Engineer: The target is Excinuclease ABC subunit A from Gammaproteobacteria, possibly a single domain of it: MYDAHAAIERGLSEGILDGSVSFYFGDSEHPEVLEKMGPVQSNKKTNAFNKTDAEACEWAFLGAMKALQARAKQAGANAVINIKSNYRNKEVSDNNRFECGAGTLMAGTAIKGTLAKIR

The starting minibinder is: QKYKFEKLLDAIVEAKVKNGKTQKYRVVSLDDEFEDDVLVRLKNLETGKYEFVTLDGFYEGLNKEDIKVIELFN

Predicted structure:
Amino acid sequence: MYDAHAAIERGLSEGILDGSVSFYFGDSEHPEVLEKMGPVQSNKKTNAFNKTDAEACEWAFLGAMKALQARAKQAGANAVINIKSNYRNKEVSDNNRFECGAGTLMAGTAIKGTLAKIR
Amino acid sequence: QKYKFEKLLDAIVEAKVKNGKTQKYRVVSLDDEFEDDVLVRLKNLETGKYEFVTLDGFYEGLNKEDIKVIELFN
Repeated sequence: MYDAHAAIERGLSEGILDGSVSFYFGDSEHPEVLEKMGPVQSNKKTNAFNKTDAEACEWAFLGAMKALQARAKQAGANAVINIKSNYRNKEVSDNNRFECGAGTLMAGTAIKGTLAKIR
Repeated sequence: QKYKFEKLLDAIVEAKVKNGKTQKYRVVSLDDEFEDDVLVRLKNLETGKYEFVTLDGFYEGLNKEDIKVIELFN
């Protein structure tokens, strides 16, 4: 499993994520939910050429988070809550980490959560 | 694209993998997945096992010279 918060910080610093959508993993505390706007998920793969498993997995994860950001913005949400991994349809809930399948040539992750407007 | 995929069938390629190492593969097929991605099936010539990369990732590897074509058979 890999550090989700460190990856998000990198995504923000590199402009992959724009800060308009907040992400809350597992049962992490979040501001009051004003409206739940339905489930959301994204499955992303990336090549692993000339990369460590951690590097490839971070790229796959950031691709999935960017997709969740786009889906949230389209729906008018400002958050994705109760985020968990769903790699190969196995749900894993962790407040700080994500699951990733790293092969020699490719890494993949699957992320799901709930779109929300939060205070 | 330098090569159409059909020209790459059965080709021997060499890919940069982790830790500065390279590995030789035979290009076996394109496999459809249930998801959005088309996967390239490669046979690892050292281990004999099948390994996979997305078609987009494979061409990205060729374009960035992370994969080199060693021998073509088509």

Analyst: Nothing here comes from an assay, so every structure and every effect on binding is a model's prediction.

Engineer: What does Glu51Lys/Gly61Pro do to the binder?

Analyst: It scores far below the start, with no reliable pose. Binder Glu51 only grazes target Thr104 and Leu105, and Gly61 grazes target Phe49. Reversing a charge or putting proline in a helix could each be disruptive, but this pair cannot separate them.

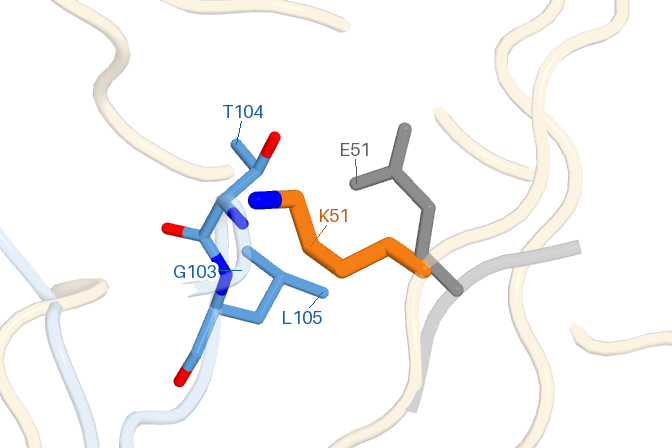
Glu51Lys, overlaid on the earlier pose near target Gly103, Thr104 and Leu105, with the old side chain gray, the new one orange and the target blue. In every panel, a dashed line is a polar contact in that particular model; only those that persist from model to model count as bonds in the text.

Engineer: And Asp37Trp/Glu51Tyr?

Analyst: This also scores far below the start. Binder Asp37, in a loop, forms a salt bridge with target Lys45, which tryptophan cannot do. That may contribute, though the model cannot place this candidate with confidence.

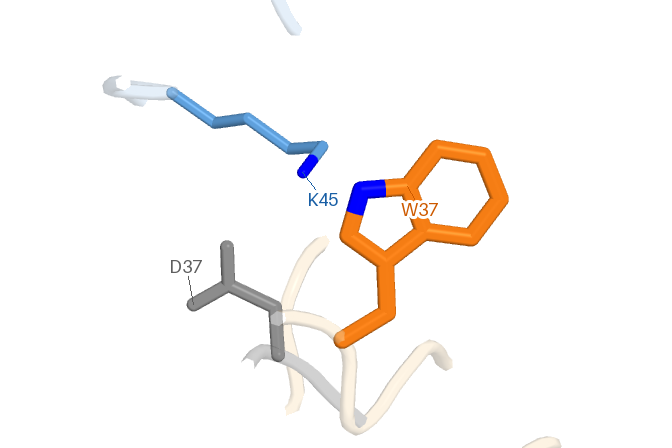
Asp37Trp, overlaid on the earlier pose beside target Lys45.

Engineer: How does Glu51His/Val53Tyr fare?

Analyst: Far below the start. Binder Val53, on the fourth strand, rests against target Phe49. Tyrosine may be too bulky there, but the pose is uncertain and position 51 changes too.

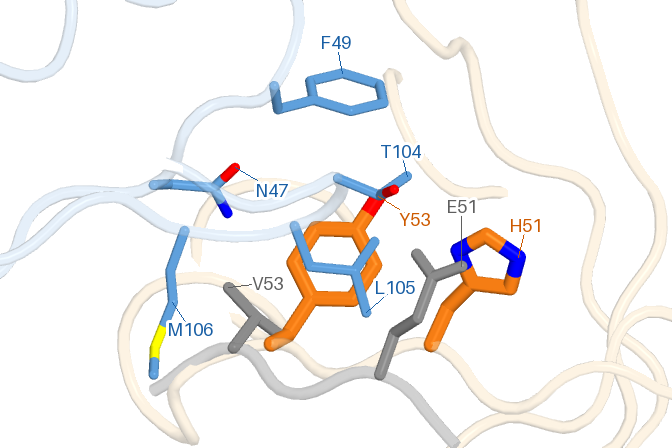
Val53Tyr and Glu51His with target Asn47, Phe49, Thr104, Leu105 and Met106.

Engineer: What about Ala15Met/Asp37Tyr?

Analyst: The pair scores far below the start, without a dependable pose. Binder Ala15 sits against target Phe49, where methionine would need more room, and tyrosine removes the charge facing target Lys45. Either could be responsible.

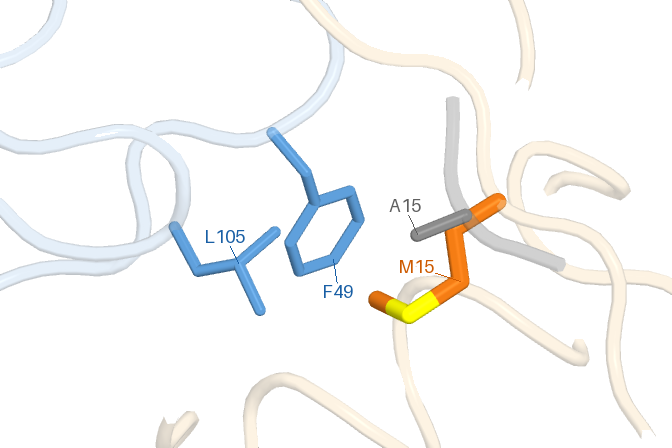
Ala15Met near target Phe49 and Leu105.

Engineer: And Ala15Ile/Val17Thr, both on the first strand?

Analyst: That scores below the start. Isoleucine adds bulk beside target Phe49, while threonine puts a hydroxyl where binder Val17 leans on target Thr104. No convincing pose emerges, so the cause stays open.

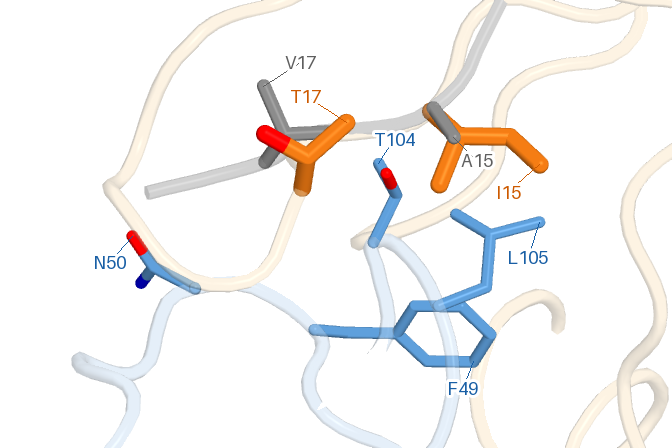
Val17Thr and Ala15Ile with target Phe49, Asn50, Thr104 and Leu105.

Engineer: What happens with Phe52Lys/Val53Ile?

Analyst: It scores above the start and becomes the best design so far. Binder Ile53 keeps valine's contact with target Phe49 and also reaches Leu105, while Lys52, like the phenylalanine, only brushes the target. Binder Gly57 gains a backbone hydrogen bond to target Asn47, although Glu60 loses its bond there and Ala15 and Leu39 lose their packing. Isoleucine's extra reach plausibly helps, but neither swap is isolated.

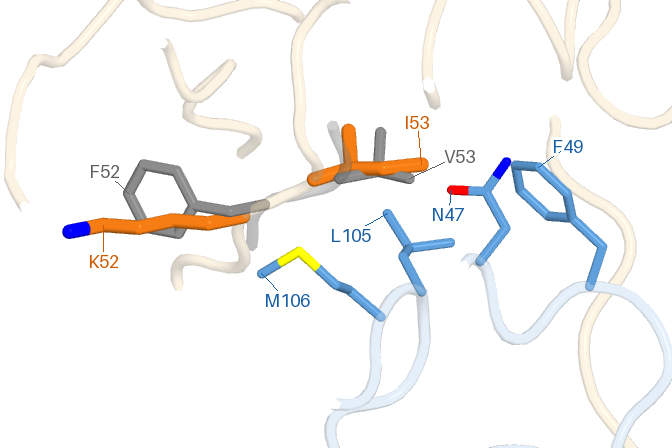
Val53Ile and Phe52Lys with target Asn47, Phe49, Leu105 and Met106.

Engineer: On that design, what does Gly57Leu/Asp66Asn do?

Analyst: It scores above it, and both swaps carry forward. In the binder's helix, Leu57 trades glycine's backbone bond for packing against target Lys45, Thr46, Asn47 and Met106. Binder Ile53 and Thr54 now touch Met106, with Thr54 leaving Lys45. Asn66 keeps the aspartate's contact with target Phe49 and hydrogen bond to Asn50, so I suspect leucine filling empty space matters more.

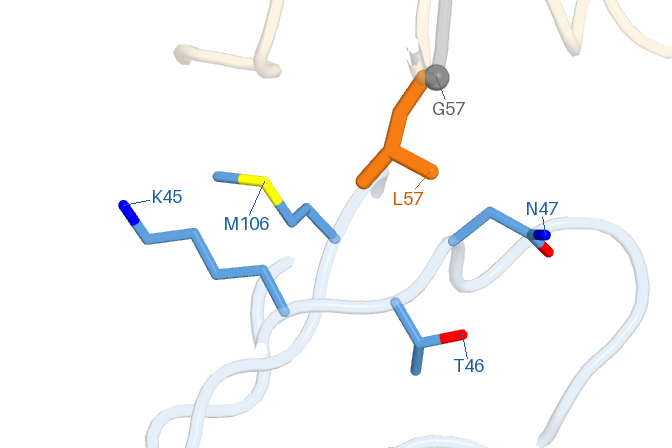
Gly57Leu among target Lys45, Thr46, Asn47 and Met106.

Engineer: How about Glu51Asp/Leu57Val?

Analyst: This candidate scores below the best design so far. Both side chains shorten: Val57 picks up target Phe49 but no longer reaches Lys45 or Thr46, and Asp51 grazes only Thr104. Binder Ile53 also loses Phe49, and Asn66 its bond to Asn50. Valine may be too short for this spot.

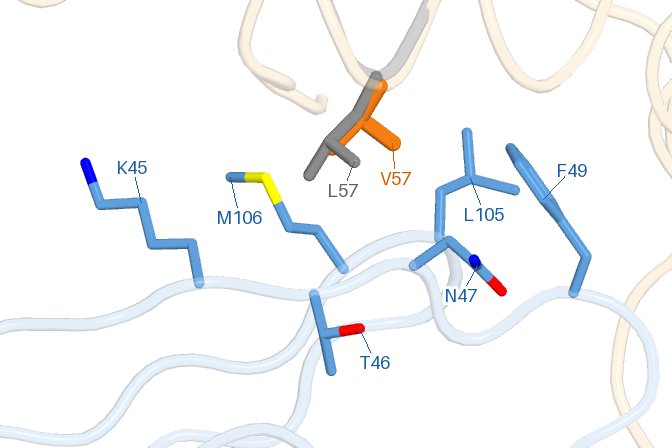
Leu57Val with target Lys45, Thr46, Asn47, Phe49, Leu105 and Met106.

Engineer: And Lys16Asn/Leu39Met?

Analyst: It scores above the best design so far and takes its place. Binder Lys16 by now merely rests on target Asn50, whereas Asn16 makes a backbone-to-backbone hydrogen bond with it. On the third strand, Leu39 has no steady contact, but the longer, flexible Met39 reaches target Met106 and Lys45, whose side chain is largely hydrocarbon. Both could contribute.

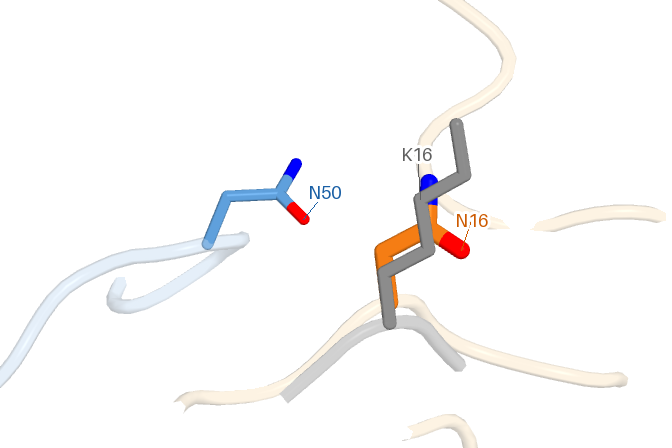
Lys16Asn beside target Asn50.

Engineer: What comes of Asn16Lys/Ile53Val?

Analyst: Restoring those starting residues scores far below the best design so far. Lys16 touches target Asn50 without the backbone bond, and Val53 keeps Leu105 and Met106 but misses Phe49. Binder Glu60's bond to target Asn47, which had returned, goes too. Valine reaches Phe49 in the starting design, so its fit seems to depend on its surroundings.

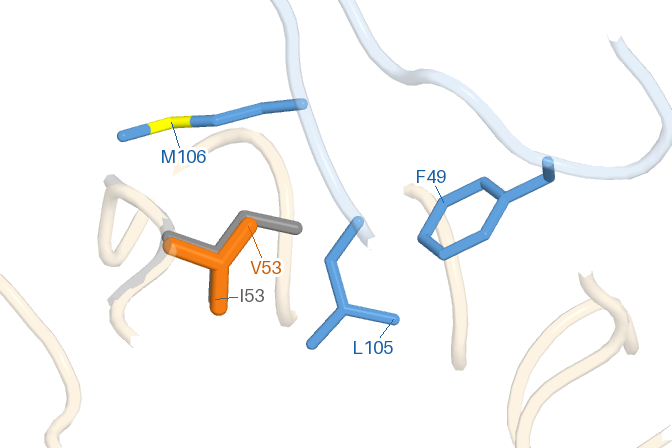
Ile53Val with target Phe49, Leu105 and Met106.

Engineer: What about Glu33Ser/Asp56Glu?

Analyst: It scores about level with the best design so far, which stays. Neither position, in a loop and the helix respectively, steadily contacts the target before or after. Binder Asn16's backbone bond and Thr54's contact with target Met106 disappear, so losing a modelled contact does not always cost anything.

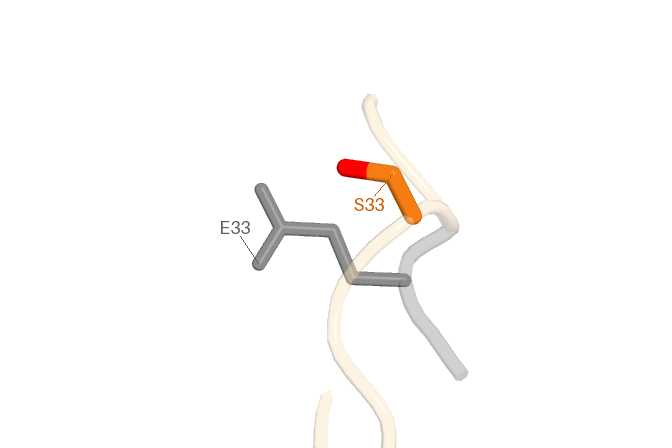
Glu33Ser, with no target residue close enough to draw.

Engineer: And Lys18Asn/Leu57Ile?

Analyst: Roughly a tie, and neither swap is kept. Binder Asn18 replaces a salt bridge to target Asp53 with a hydrogen bond, and also bonds to the backbones of Gly103 and Thr104. Binder Val17 and Asn19 gain backbone bonds to target Asn50 and Lys51. Ile57 keeps leucine's partners and adds Phe49, but Met39 loses its packing. The gains and losses may cancel.

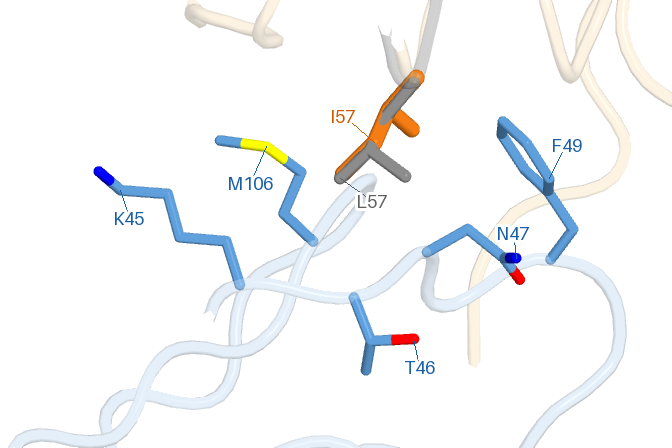
Leu57Ile among target Lys45, Thr46, Asn47, Phe49 and Met106.

Engineer: How does Asn16Phe/Met39Glu compare?

Analyst: It scores far below the best design so far. Phe16 retains the backbone bond to target Asn50, while Glu39 exchanges packing on Lys45 and Met106 for a salt bridge with Lys45. A charge beside greasy Met106 may be costly, though the bulky ring at 16 could also be to blame.

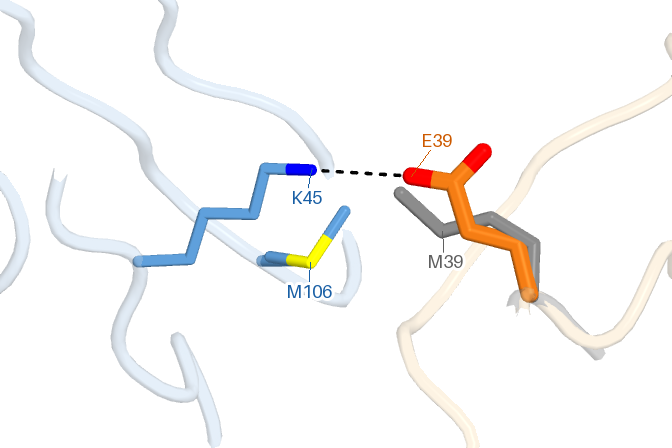
Met39Glu beside target Lys45 and Met106.

Engineer: What does Lys18Tyr/Ile53Met give?

Analyst: A result far below the best design so far. Tyr18 lies against target Lys51 and Thr52, giving up the salt bridge to Asp53. Met53 holds Leu105 and Met106 but loses Phe49. Binder Asn16's bond and Met39's packing also vanish, so the damage is hard to assign.

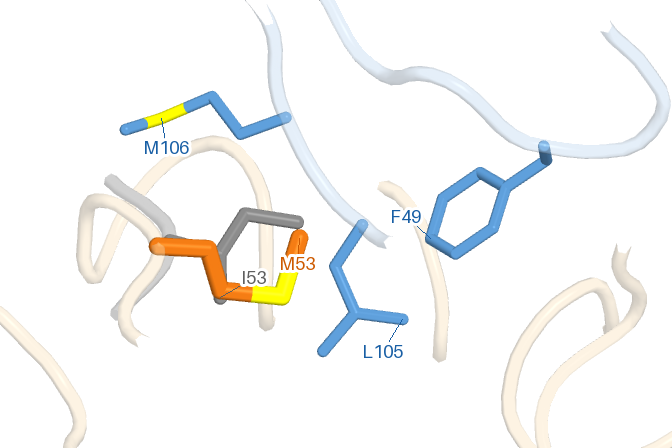
Ile53Met with target Phe49, Leu105 and Met106.

Engineer: And Lys52Thr/Ile53Leu?

Analyst: That scores far below the best design so far. Thr52 stays as peripheral as the lysine, but Leu53, despite matching isoleucine in size, misses target Phe49. Binder Asn16's bond goes, Met39 leaves target Lys45, and Thr54 leaves Met106. Valine, methionine and leucine all miss Phe49 in this design, suggesting that isoleucine's length and early branch matter together, though each comes with another swap.

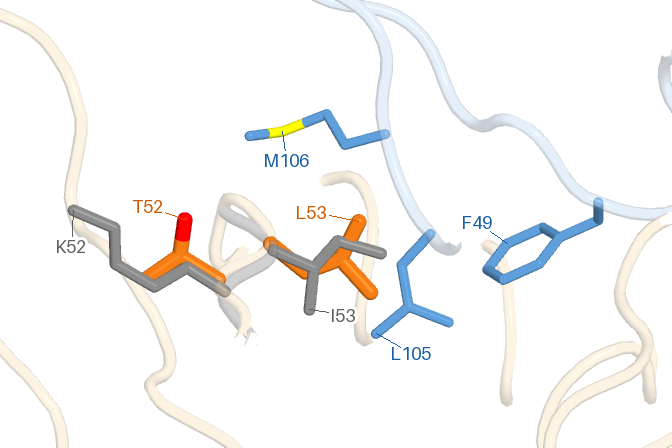
Ile53Leu and Lys52Thr with target Phe49, Leu105 and Met106.

Engineer: What about Val17Ile/Glu51Phe?

Analyst: It scores far below the best design so far and has no trustworthy pose. Isoleucine enlarges the side chain against target Thr104, and phenylalanine removes a charge at the interface's edge. Every candidate replacing binder Glu51 has lost ground, which its faint contacts do not explain.

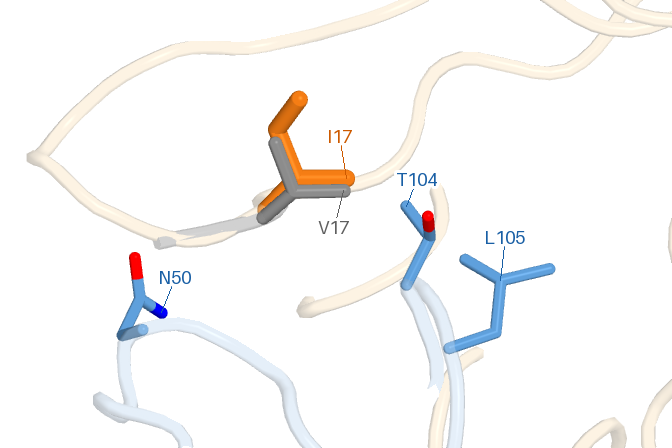
Val17Ile near target Asn50, Thr104 and Leu105.

Engineer: And Lys2Ile/Asn16Lys?

Analyst: This scores below the best design so far. Binder position 2 has no steady target contact either way, while Lys16 again touches target Asn50 without the backbone bond. That points tentatively to position 16, although lysine makes this bond in the starting design.

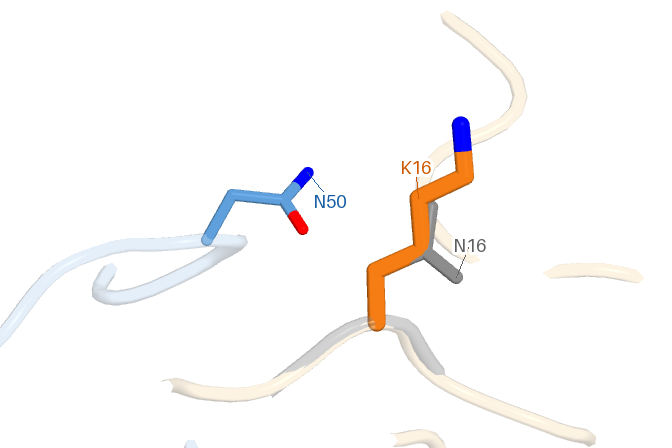
Asn16Lys beside target Asn50.

Engineer: Which design comes out best overall?

Analyst: The one carrying Lys16Asn/Leu39Met/Phe52Lys/Val53Ile/Gly57Leu/Asp66Asn. It scores far above the start, and its predicted interface is confident: QKYKFEKLLDAIVEANVKNGKTQKYRVVSLDDEFEDDVMVRLKNLETGKYEKITLDLFYEGLNKENIKVIELFN

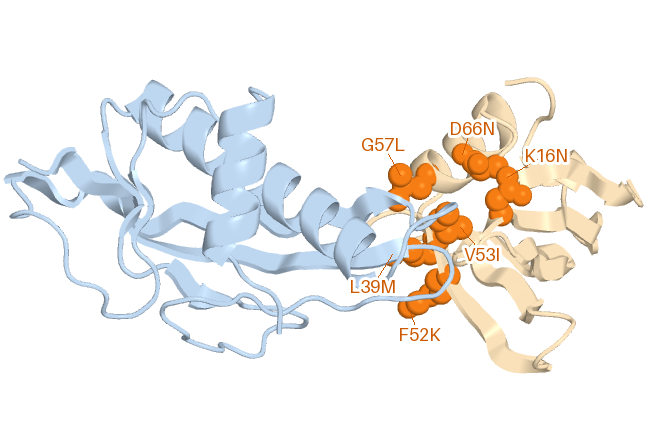
The final complex, with the target pale blue, the binder pale orange and side chains that differ from the start as orange spheres.

Engineer: So what does this target want from a binder?

Analyst: The predictions favor well-fitted nonpolar side chains over target Phe49, Leu105 and Met106. Binder Ile53 spans all three, supported by Ile67 on Phe49 and Tyr25 on Leu105. Position 57 suits leucine or perhaps isoleucine, covering target Lys45 through Asn47 and Met106, while Met39 and Thr54 lie against Lys45 and Met106.

Around that patch, they favor polar partners: binder Asp37 for target Lys45, Glu60 for Asn47, Asn66 and the backbone of Asn16 for Asn50, and Lys18, or possibly asparagine, for Asp53. Binder Val17 covers target Thr104.

They argue against replacing Ile53 or Glu51, shortening Leu57, enlarging Ala15, putting a negative charge at 39, and placing aromatics at 16, 18 or 37. Since every swap comes paired with another, those cautions apply most firmly to the combinations tried.